Mutating a minibinder against an Hsp90 ATPase activator homologue

The target is the Activator of Hsp90 ATPase homologue 1/2-like C-terminal domain-containing protein from Chryseobacterium.

Target sequence: MDNSFSILHNLEVDATLENVFQMVSVPEFLNEWWTHYCQGTPEPDSEYTFEFSETDILKGKVSKLSAPYEIEFLITEGDKDWIGTKVGFILEETGKGVRISFHHTEWKNTNEHFRQTSFCWALYLRILRKFVEEGLHVPYKDRYTY

Starting binder: MPKDYENMSPEVIKLFEEGLDEILEIYEEGDKEAAREMLKDANFLKKNKSLKEKIKKLQKIISED

This is the structural model for those sequences.
Amino acid sequence: MDNSFSILHNLEVDATLENVFQMVSVPEFLNEWWTHYCQGTPEPDSEYTFEFSETDILKGKVSKLSAPYEIEFLITEGDKDWIGTKVGFILEETGKGVRISFHHTEWKNTNEHFRQTSFCWALYLRILRKFVEEGLHVPYKDRYTY
Amino acid sequence: MPKDYENMSPEVIKLFEEGLDEILEIYEEGDKEAAREMLKDANFLKKNKSLKEKIKKLQKIISED
């Protein structure tokens, strides 16, 4: 019996469906909360490059896409324990905002890197929420120039 | 994902600090078990000198009991 382990996170974001989908699919917006540099386009089977440094580069192939409701990446290059895993976002309007159902599935074991990755995802998703919601609700966001 | 937790840039450290503040917020809102689990998973960030003291303070407030 093969083991397959998953990182699952759910959160609500007070934003539009379009904004949230852009934050998880458009390279320019992925750079705001996750990557240092990203290339890609949200098309079926297209390849994204997720760069964190010159020596820390992930690649993923879009394995599911239903804009603006879902995007999933099959990780094809990077750390050995990430290769073959899938990172995905499912979005639902809730009347007050958007529910993000995040998954990072198909891990072969729950090593220390799995646990660290789980925390980092939970943290970055909450940072995504904070940036999106503060830009919508905080009139002084420009005090912190980027 | 950042992999060099000891040598993160000030910008990444700031993002992590804001996320750690959320752990306390979750704790104070009443989801204490969720906050405790998040803090346990965050323990590896003690490798970063700028984050170490914040994590120790959160552990005193949240751990426990």

All structures and binding outcomes here are computed, not measured.

1. Mutating binder leucine 45 to phenylalanine would impair recognition of the target. True? Prediction: not true; recognition stays about steady. This helix 2 position trades one hydrophobic side chain for a larger one, but neither version has a reliable placement on the target, so there are no contacts to compare. The starting design remains the baseline.

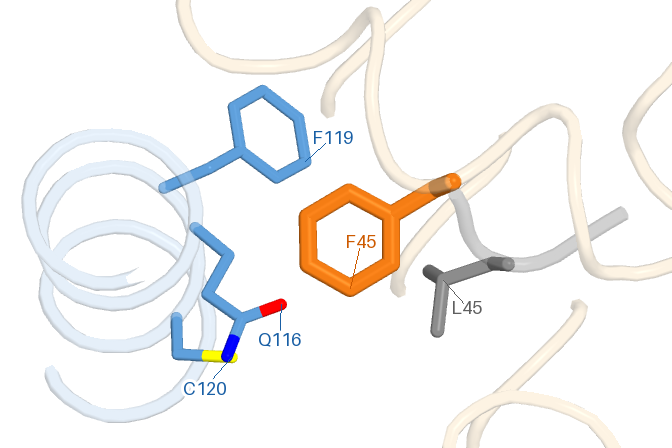
Leucine 45 to phenylalanine with target Gln116, Phe119 and Cys120; close-ups show old side chains in gray, new ones in orange and target residues in blue. In every panel, a dashed line is a polar contact in that particular model; the text goes by what most predictions agree on, which may be fewer bonds.

2. Weaker or stronger: the binder with tyrosine 5 to lysine and leucine 20 to glutamate? Prediction: weaker. Charges replace an aromatic ring in the N-terminal loop and a hydrophobic side chain in helix 1. The binding mode stays uncertain, so contacts cannot explain the decline. The baseline stands.

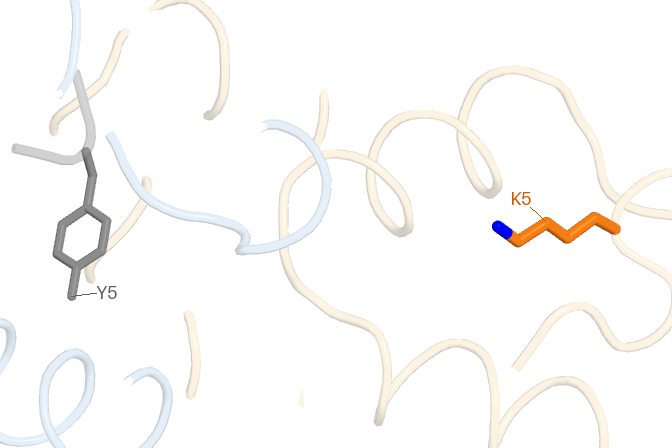
Tyrosine 5 to lysine, with the old binder laid onto the new pose and no target residue close enough to draw.

3. Could you tell me whether glutamate 18 to lysine, methionine 38 to arginine and phenylalanine 44 to leucine make this a weaker binder? Prediction: yes, weaker. The variant reverses a charge in helix 1, and adds a charge and removes a ring in helix 2. With still no settled pose, the cause is unclear, and all three are dropped.

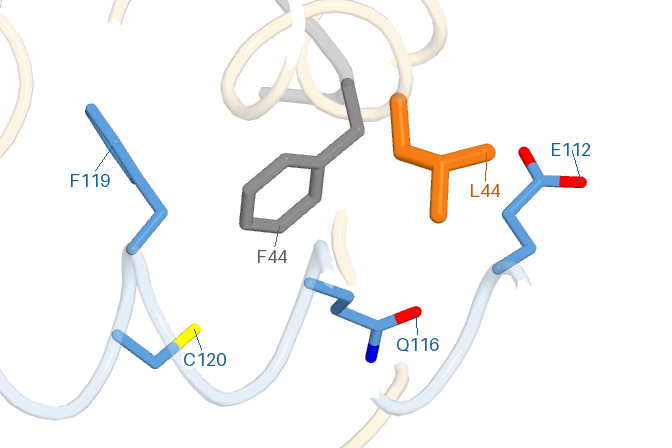
Phenylalanine 44 to leucine with target Glu112, Gln116, Phe119 and Cys120.

4. What do proline 2 to isoleucine and valine 12 to isoleucine do to affinity? Prediction: they raise it greatly. A well-defined complex appears. In the binder's loop, Ile2 packs against target Tyr124 and hydrogen-bonds to it through its backbone. In helix 1, Ile12 rests on target Val138 and Arg143. A freer backbone and extra hydrophobic bulk may both help, though their shares cannot be separated. This variant becomes the baseline.

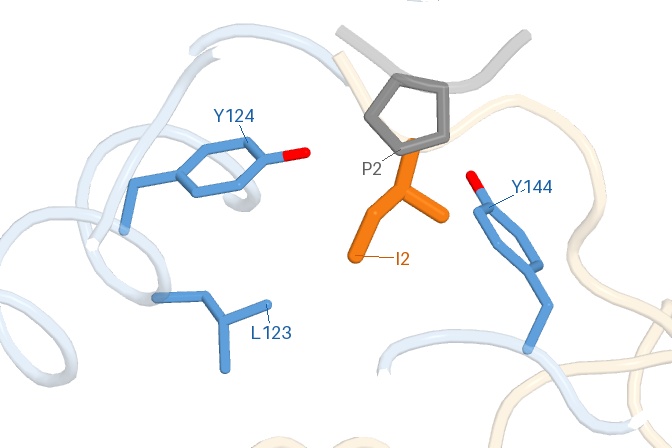
Proline 2 to isoleucine with target Leu123, Tyr124 and Tyr144.

5. Serine 9 to arginine with phenylalanine 44 to tyrosine would impair recognition. True? Prediction: true, and severely. Binder Ser9 nestles against target Arg143 and Tyr144 and hydrogen-bonds to the backbone of Asp142 and Arg143, while binder Phe44 lies on target Gln116, Phe119 and Cys120. The variant has no dependable pose. Arginine may crowd the first site, or the added hydroxyl may suit the second poorly. Neither is kept.

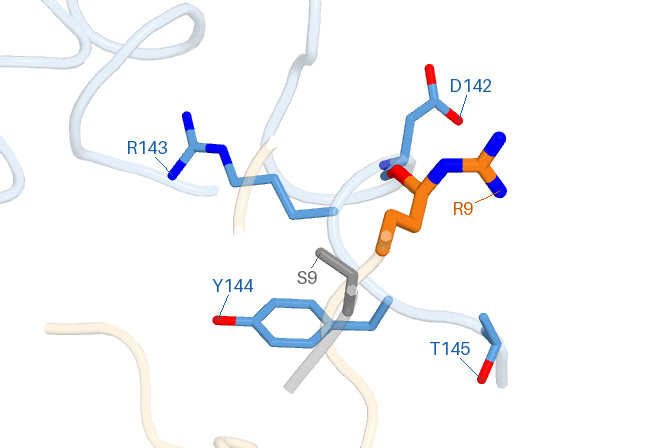
Serine 9 to arginine with target Asp142, Arg143, Tyr144 and Thr145.

6. Weaker or stronger: the binder with isoleucine 2 to tyrosine and lysine 40 to glutamine? Prediction: much weaker. Glutamine removes the binder's positive charge beside target Arg115, which looks helpful on paper. Yet the complex is no longer well defined, possibly because tyrosine cannot fit where Ile2 meets target Tyr124. The baseline holds.

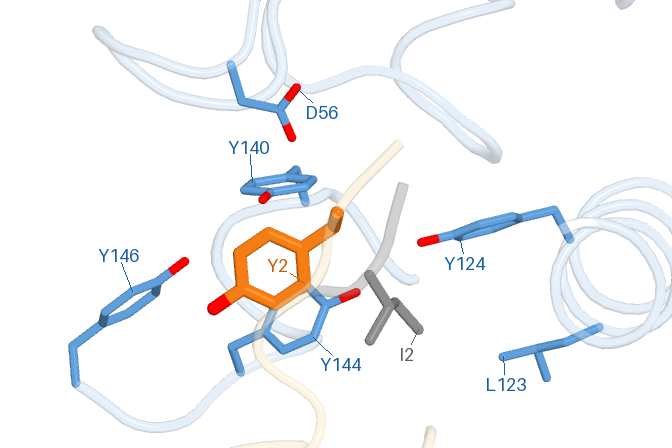
Isoleucine 2 to tyrosine with target Asp56, Leu123, Tyr124 and Tyr144.

7. Might lysine 3 to glutamate and leucine 15 to methionine make this a weaker binder? Prediction: yes, far weaker. Binder Lys3 forms salt bridges with target Asp56 and Asp79, which would probably repel glutamate. Binder Leu15 fits against target Leu123, Ile127 and Lys130, where flexible methionine may sit less snugly. The pose becomes uncertain, and both mutations are discarded.

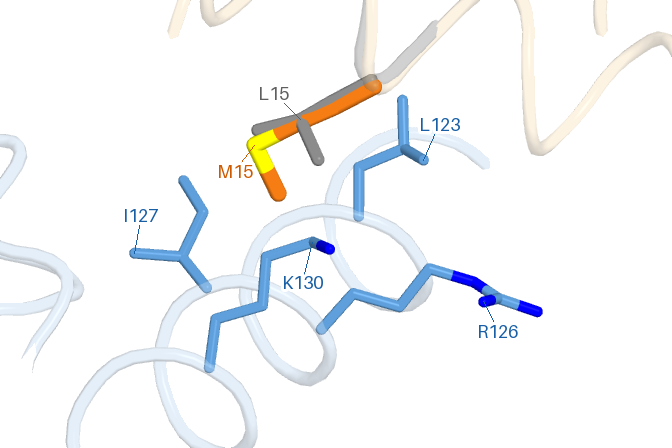
Leucine 15 to methionine with target Leu123, Arg126, Ile127 and Lys130.

8. What does methionine 1 to valine do to affinity? Prediction: it lowers it. Binder Met1 reaches target Trp82, Thr117, Cys120 and Tyr124, whereas valine touches only Trp82, suggesting that this pocket needs a long side chain. Binder Glu22 gains a salt bridge to target Arg126, but binder Ser9, Leu15 and Ile23 each lose a contact. Methionine stays.

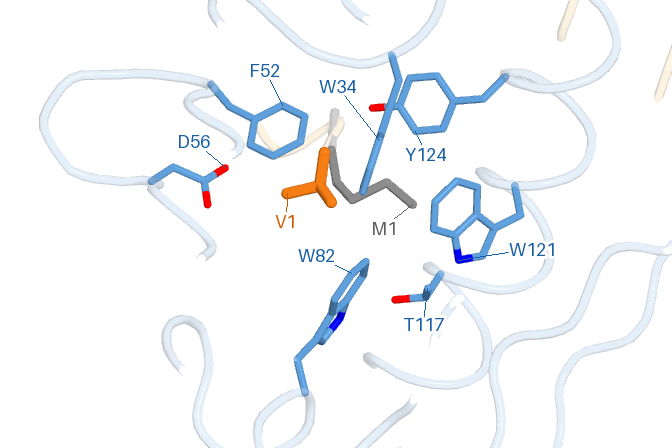
Methionine 1 to valine with target Phe52, Trp82, Thr117 and Tyr124.

9. Methionine 1 to alanine with glutamate 22 to tyrosine would impair recognition. True? Prediction: true, by a wide margin. No clear binding mode remains. Binder Glu22 only grazes target Arg126 in the baseline, so emptying the Met1 pocket is the likelier cause, in keeping with the valine result, though the tyrosine may contribute. The variant is set aside.

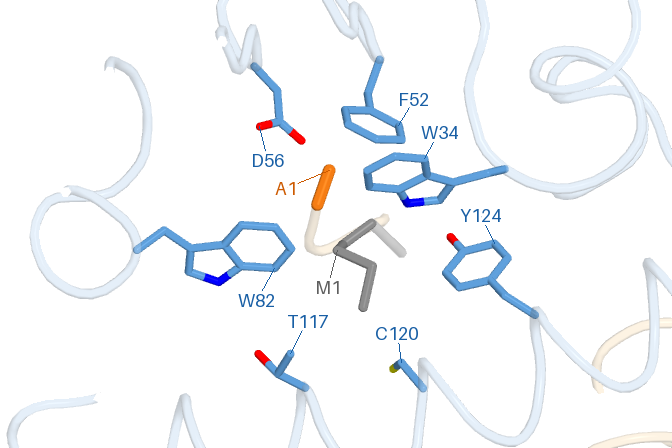
Methionine 1 to alanine, laid onto the earlier design's pose, with target Phe52, Trp82, Cys120 and Tyr124.

10. Weaker or stronger: the binder with glutamate 37 to leucine and leucine 45 to phenylalanine? Prediction: much weaker. Binder Phe45 keeps leucine's contact with target Phe119 and adds Cys120, but Leu37 gives up the salt bridge to target Arg115 and finds no lasting partner. Elsewhere, some contacts form while binder Lys3 and Leu15 lose backbone hydrogen bonds. The missing charge pair is a plausible cause, though untested alone. The baseline is unchanged.

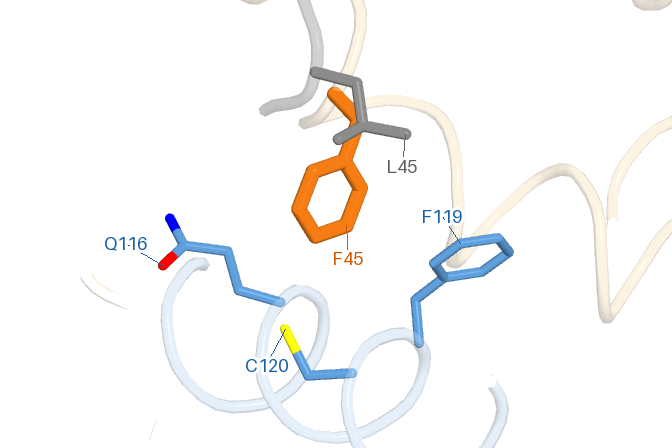
Leucine 45 to phenylalanine with target Gln116, Phe119 and Cys120.

11. Can you tell me whether asparagine 7 to phenylalanine and lysine 40 to glutamine weaken the binder? Prediction: yes, greatly. In the binder's loop, Phe7 still touches target Tyr146 but keeps only one of Asn7's hydrogen bonds to Thr145. Binder Gln40 stays against target Arg115 without the like charge, yet binder Glu37 loses its salt bridge there, and Leu15 and Ile23 also lose contacts. These losses may outweigh any relief from repulsion. Both mutations are dropped.

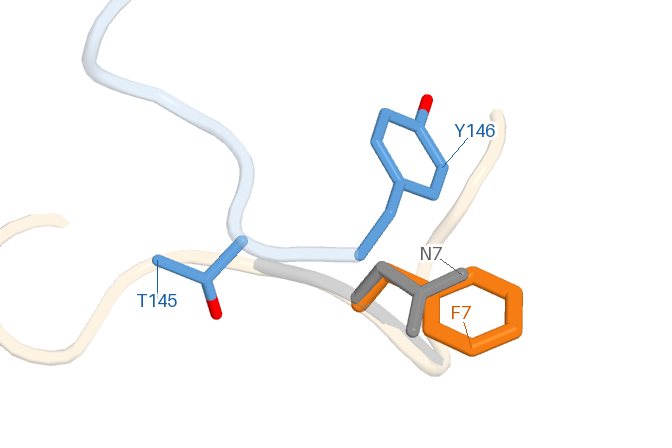
Asparagine 7 to phenylalanine with target Thr145 and Tyr146.

12. What do serine 9 to alanine, isoleucine 12 to leucine and aspartate 41 to glutamate do to affinity? Prediction: they lower it sharply. Each looks conservative, yet the pose becomes unreliable. Alanine lacks the hydroxyl for bonding to target Asp142, leucine changes the shape against target Val138, and glutamate lengthens the side chain that pairs with target Arg115. Any could be responsible, and none is retained.

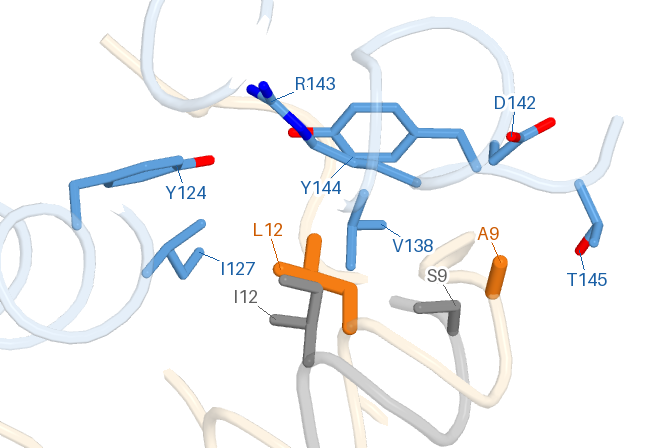
Serine 9 to alanine and isoleucine 12 to leucine with target Val138, Asp142, Arg143 and Tyr144.

13. Glutamate 11 to isoleucine would impair recognition. True? Prediction: not true; recognition improves greatly. In helix 1, binder Glu11 only brushes target Leu136 and Val138, while Ile11 packs against Val138. This nonpolar patch presumably prefers hydrocarbon to a charge. Binder Leu20 also gains contact with target Phe119, and binder Glu22 pairs with target Arg126. This is the new baseline.

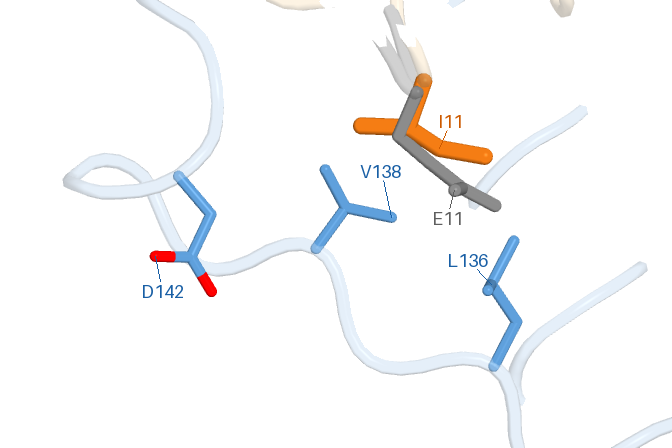
Glutamate 11 to isoleucine with target Leu136, Val138 and Asp142.

14. Weaker or stronger: the binder with isoleucine 2 to proline and isoleucine 62 to phenylalanine? Prediction: much weaker. Position 62, in helix 3, makes no lasting target contact either way. Binder Pro2 touches target Cys120, Tyr124 and Tyr144 but loses the backbone hydrogen bond to Tyr124, as might be expected of a residue without an amide hydrogen. Binder Lys3 and Tyr5 lose hydrogen bonds too, and Ile12 leaves target Leu123, hinting that proline distorts the loop. The baseline stands.

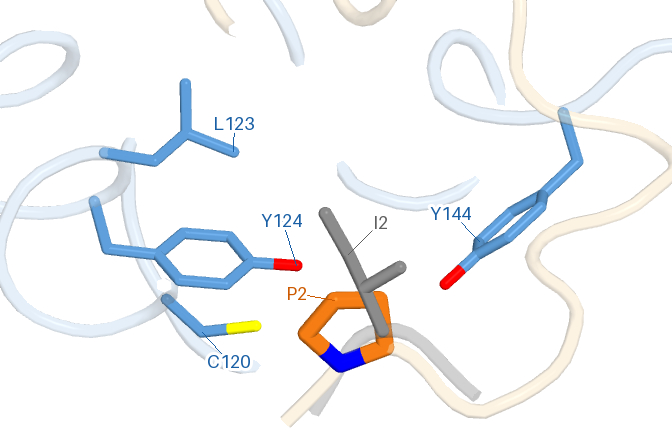
Isoleucine 2 to proline with target Cys120, Leu123, Tyr124 and Tyr144.

15. Would glutamate 18 to proline and leucine 45 to methionine make this a weaker binder? Prediction: yes, far weaker. Binder Glu18 leans on target Arg126 and forms a salt bridge with Lys130, and binder Leu45 covers target Phe119. The variant has no trustworthy placement. Proline removes the charge and probably disrupts helix 1, though methionine may share the blame. Neither is carried forward.

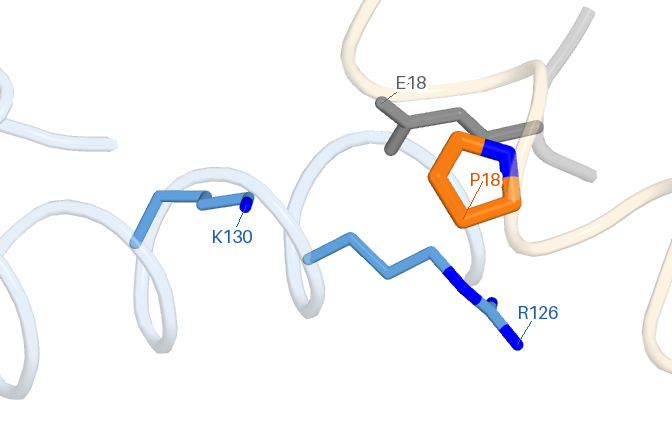
Glutamate 18 to proline with target Arg126 and Lys130.

16. What do lysine 3 to arginine, methionine 8 to leucine and isoleucine 23 to valine do to affinity? Prediction: they raise it. Binder Arg3 preserves the salt bridges to target Asp56 and Asp79. Binder Leu8 settles on target Tyr144, which methionine only skimmed, while the smaller Val23 draws back from target Phe119. Binder Met1 gains target Phe52, and binder Asp4 loses its packing against target Tyr146. A better-seated loop may explain the gain, but no mutation can be credited alone. All three are kept.

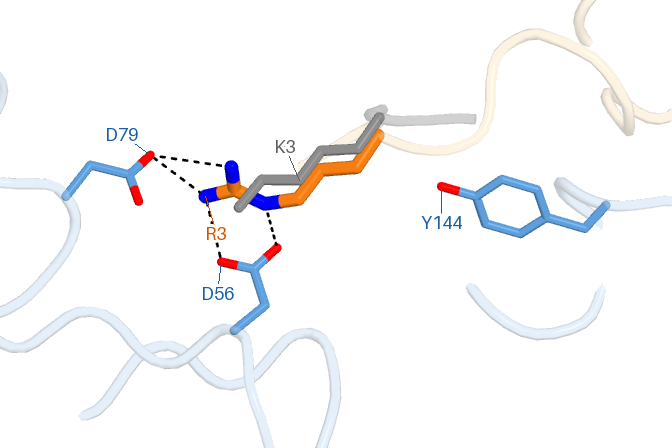
Lysine 3 to arginine with target Asp56, Asp79 and Tyr144.

The best design is variant 16, which combines Ile2, Arg3, Leu8, Ile11, Ile12 and Val23. It has a well-defined modelled interface and is predicted to bind far better than the starting design.

Final binder: MIRDYENLSPIIIKLFEEGLDEVLEIYEEGDKEAAREMLKDANFLKKNKSLKEKIKKLQKIISED

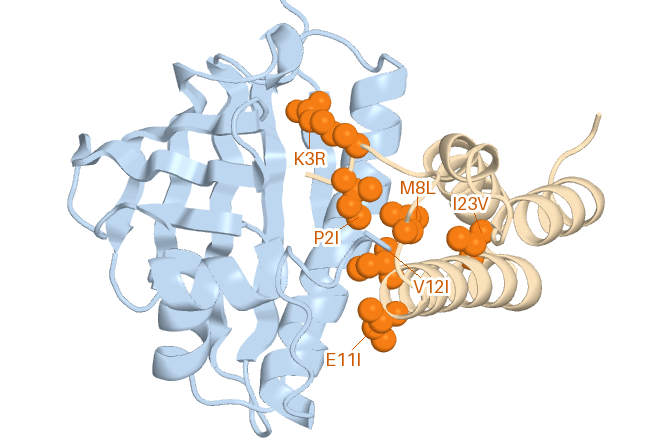
The final complex, with the target pale blue, the binder pale orange and side chains that differ from the start as orange spheres.

In the binder's N-terminal loop, the predictions favor a long hydrophobic residue at position 1 for target Phe52, Leu58 and Trp82, isoleucine at 2 against target Tyr124, and a positive charge at 3 for target Asp56 and Asp79. Binder Asn7, Leu8 and Ser9 supply hydrogen bonds and packing along target Asp142 to Tyr146.

In the helices, they favor isoleucine at 11 against target Val138, with binder Ile12, Leu15 and Phe16 around target Leu123, and binder Phe16, Leu20, Phe44 and Leu45 around target Phe119. Acidic residues answer the target's positive charges: binder Glu18 pairs with Lys130, Glu22 with Arg126, and Glu37 and Asp41 with Arg115.

The predictions most directly disfavor a short side chain at binder position 1 and glutamate at 11. From combined mutations, and so less certainly, they also argue against proline or tyrosine at 2, a negative charge at 3, replacing Asn7 or Ser9, proline in helix 1, and giving up the salt bridges to target Arg115.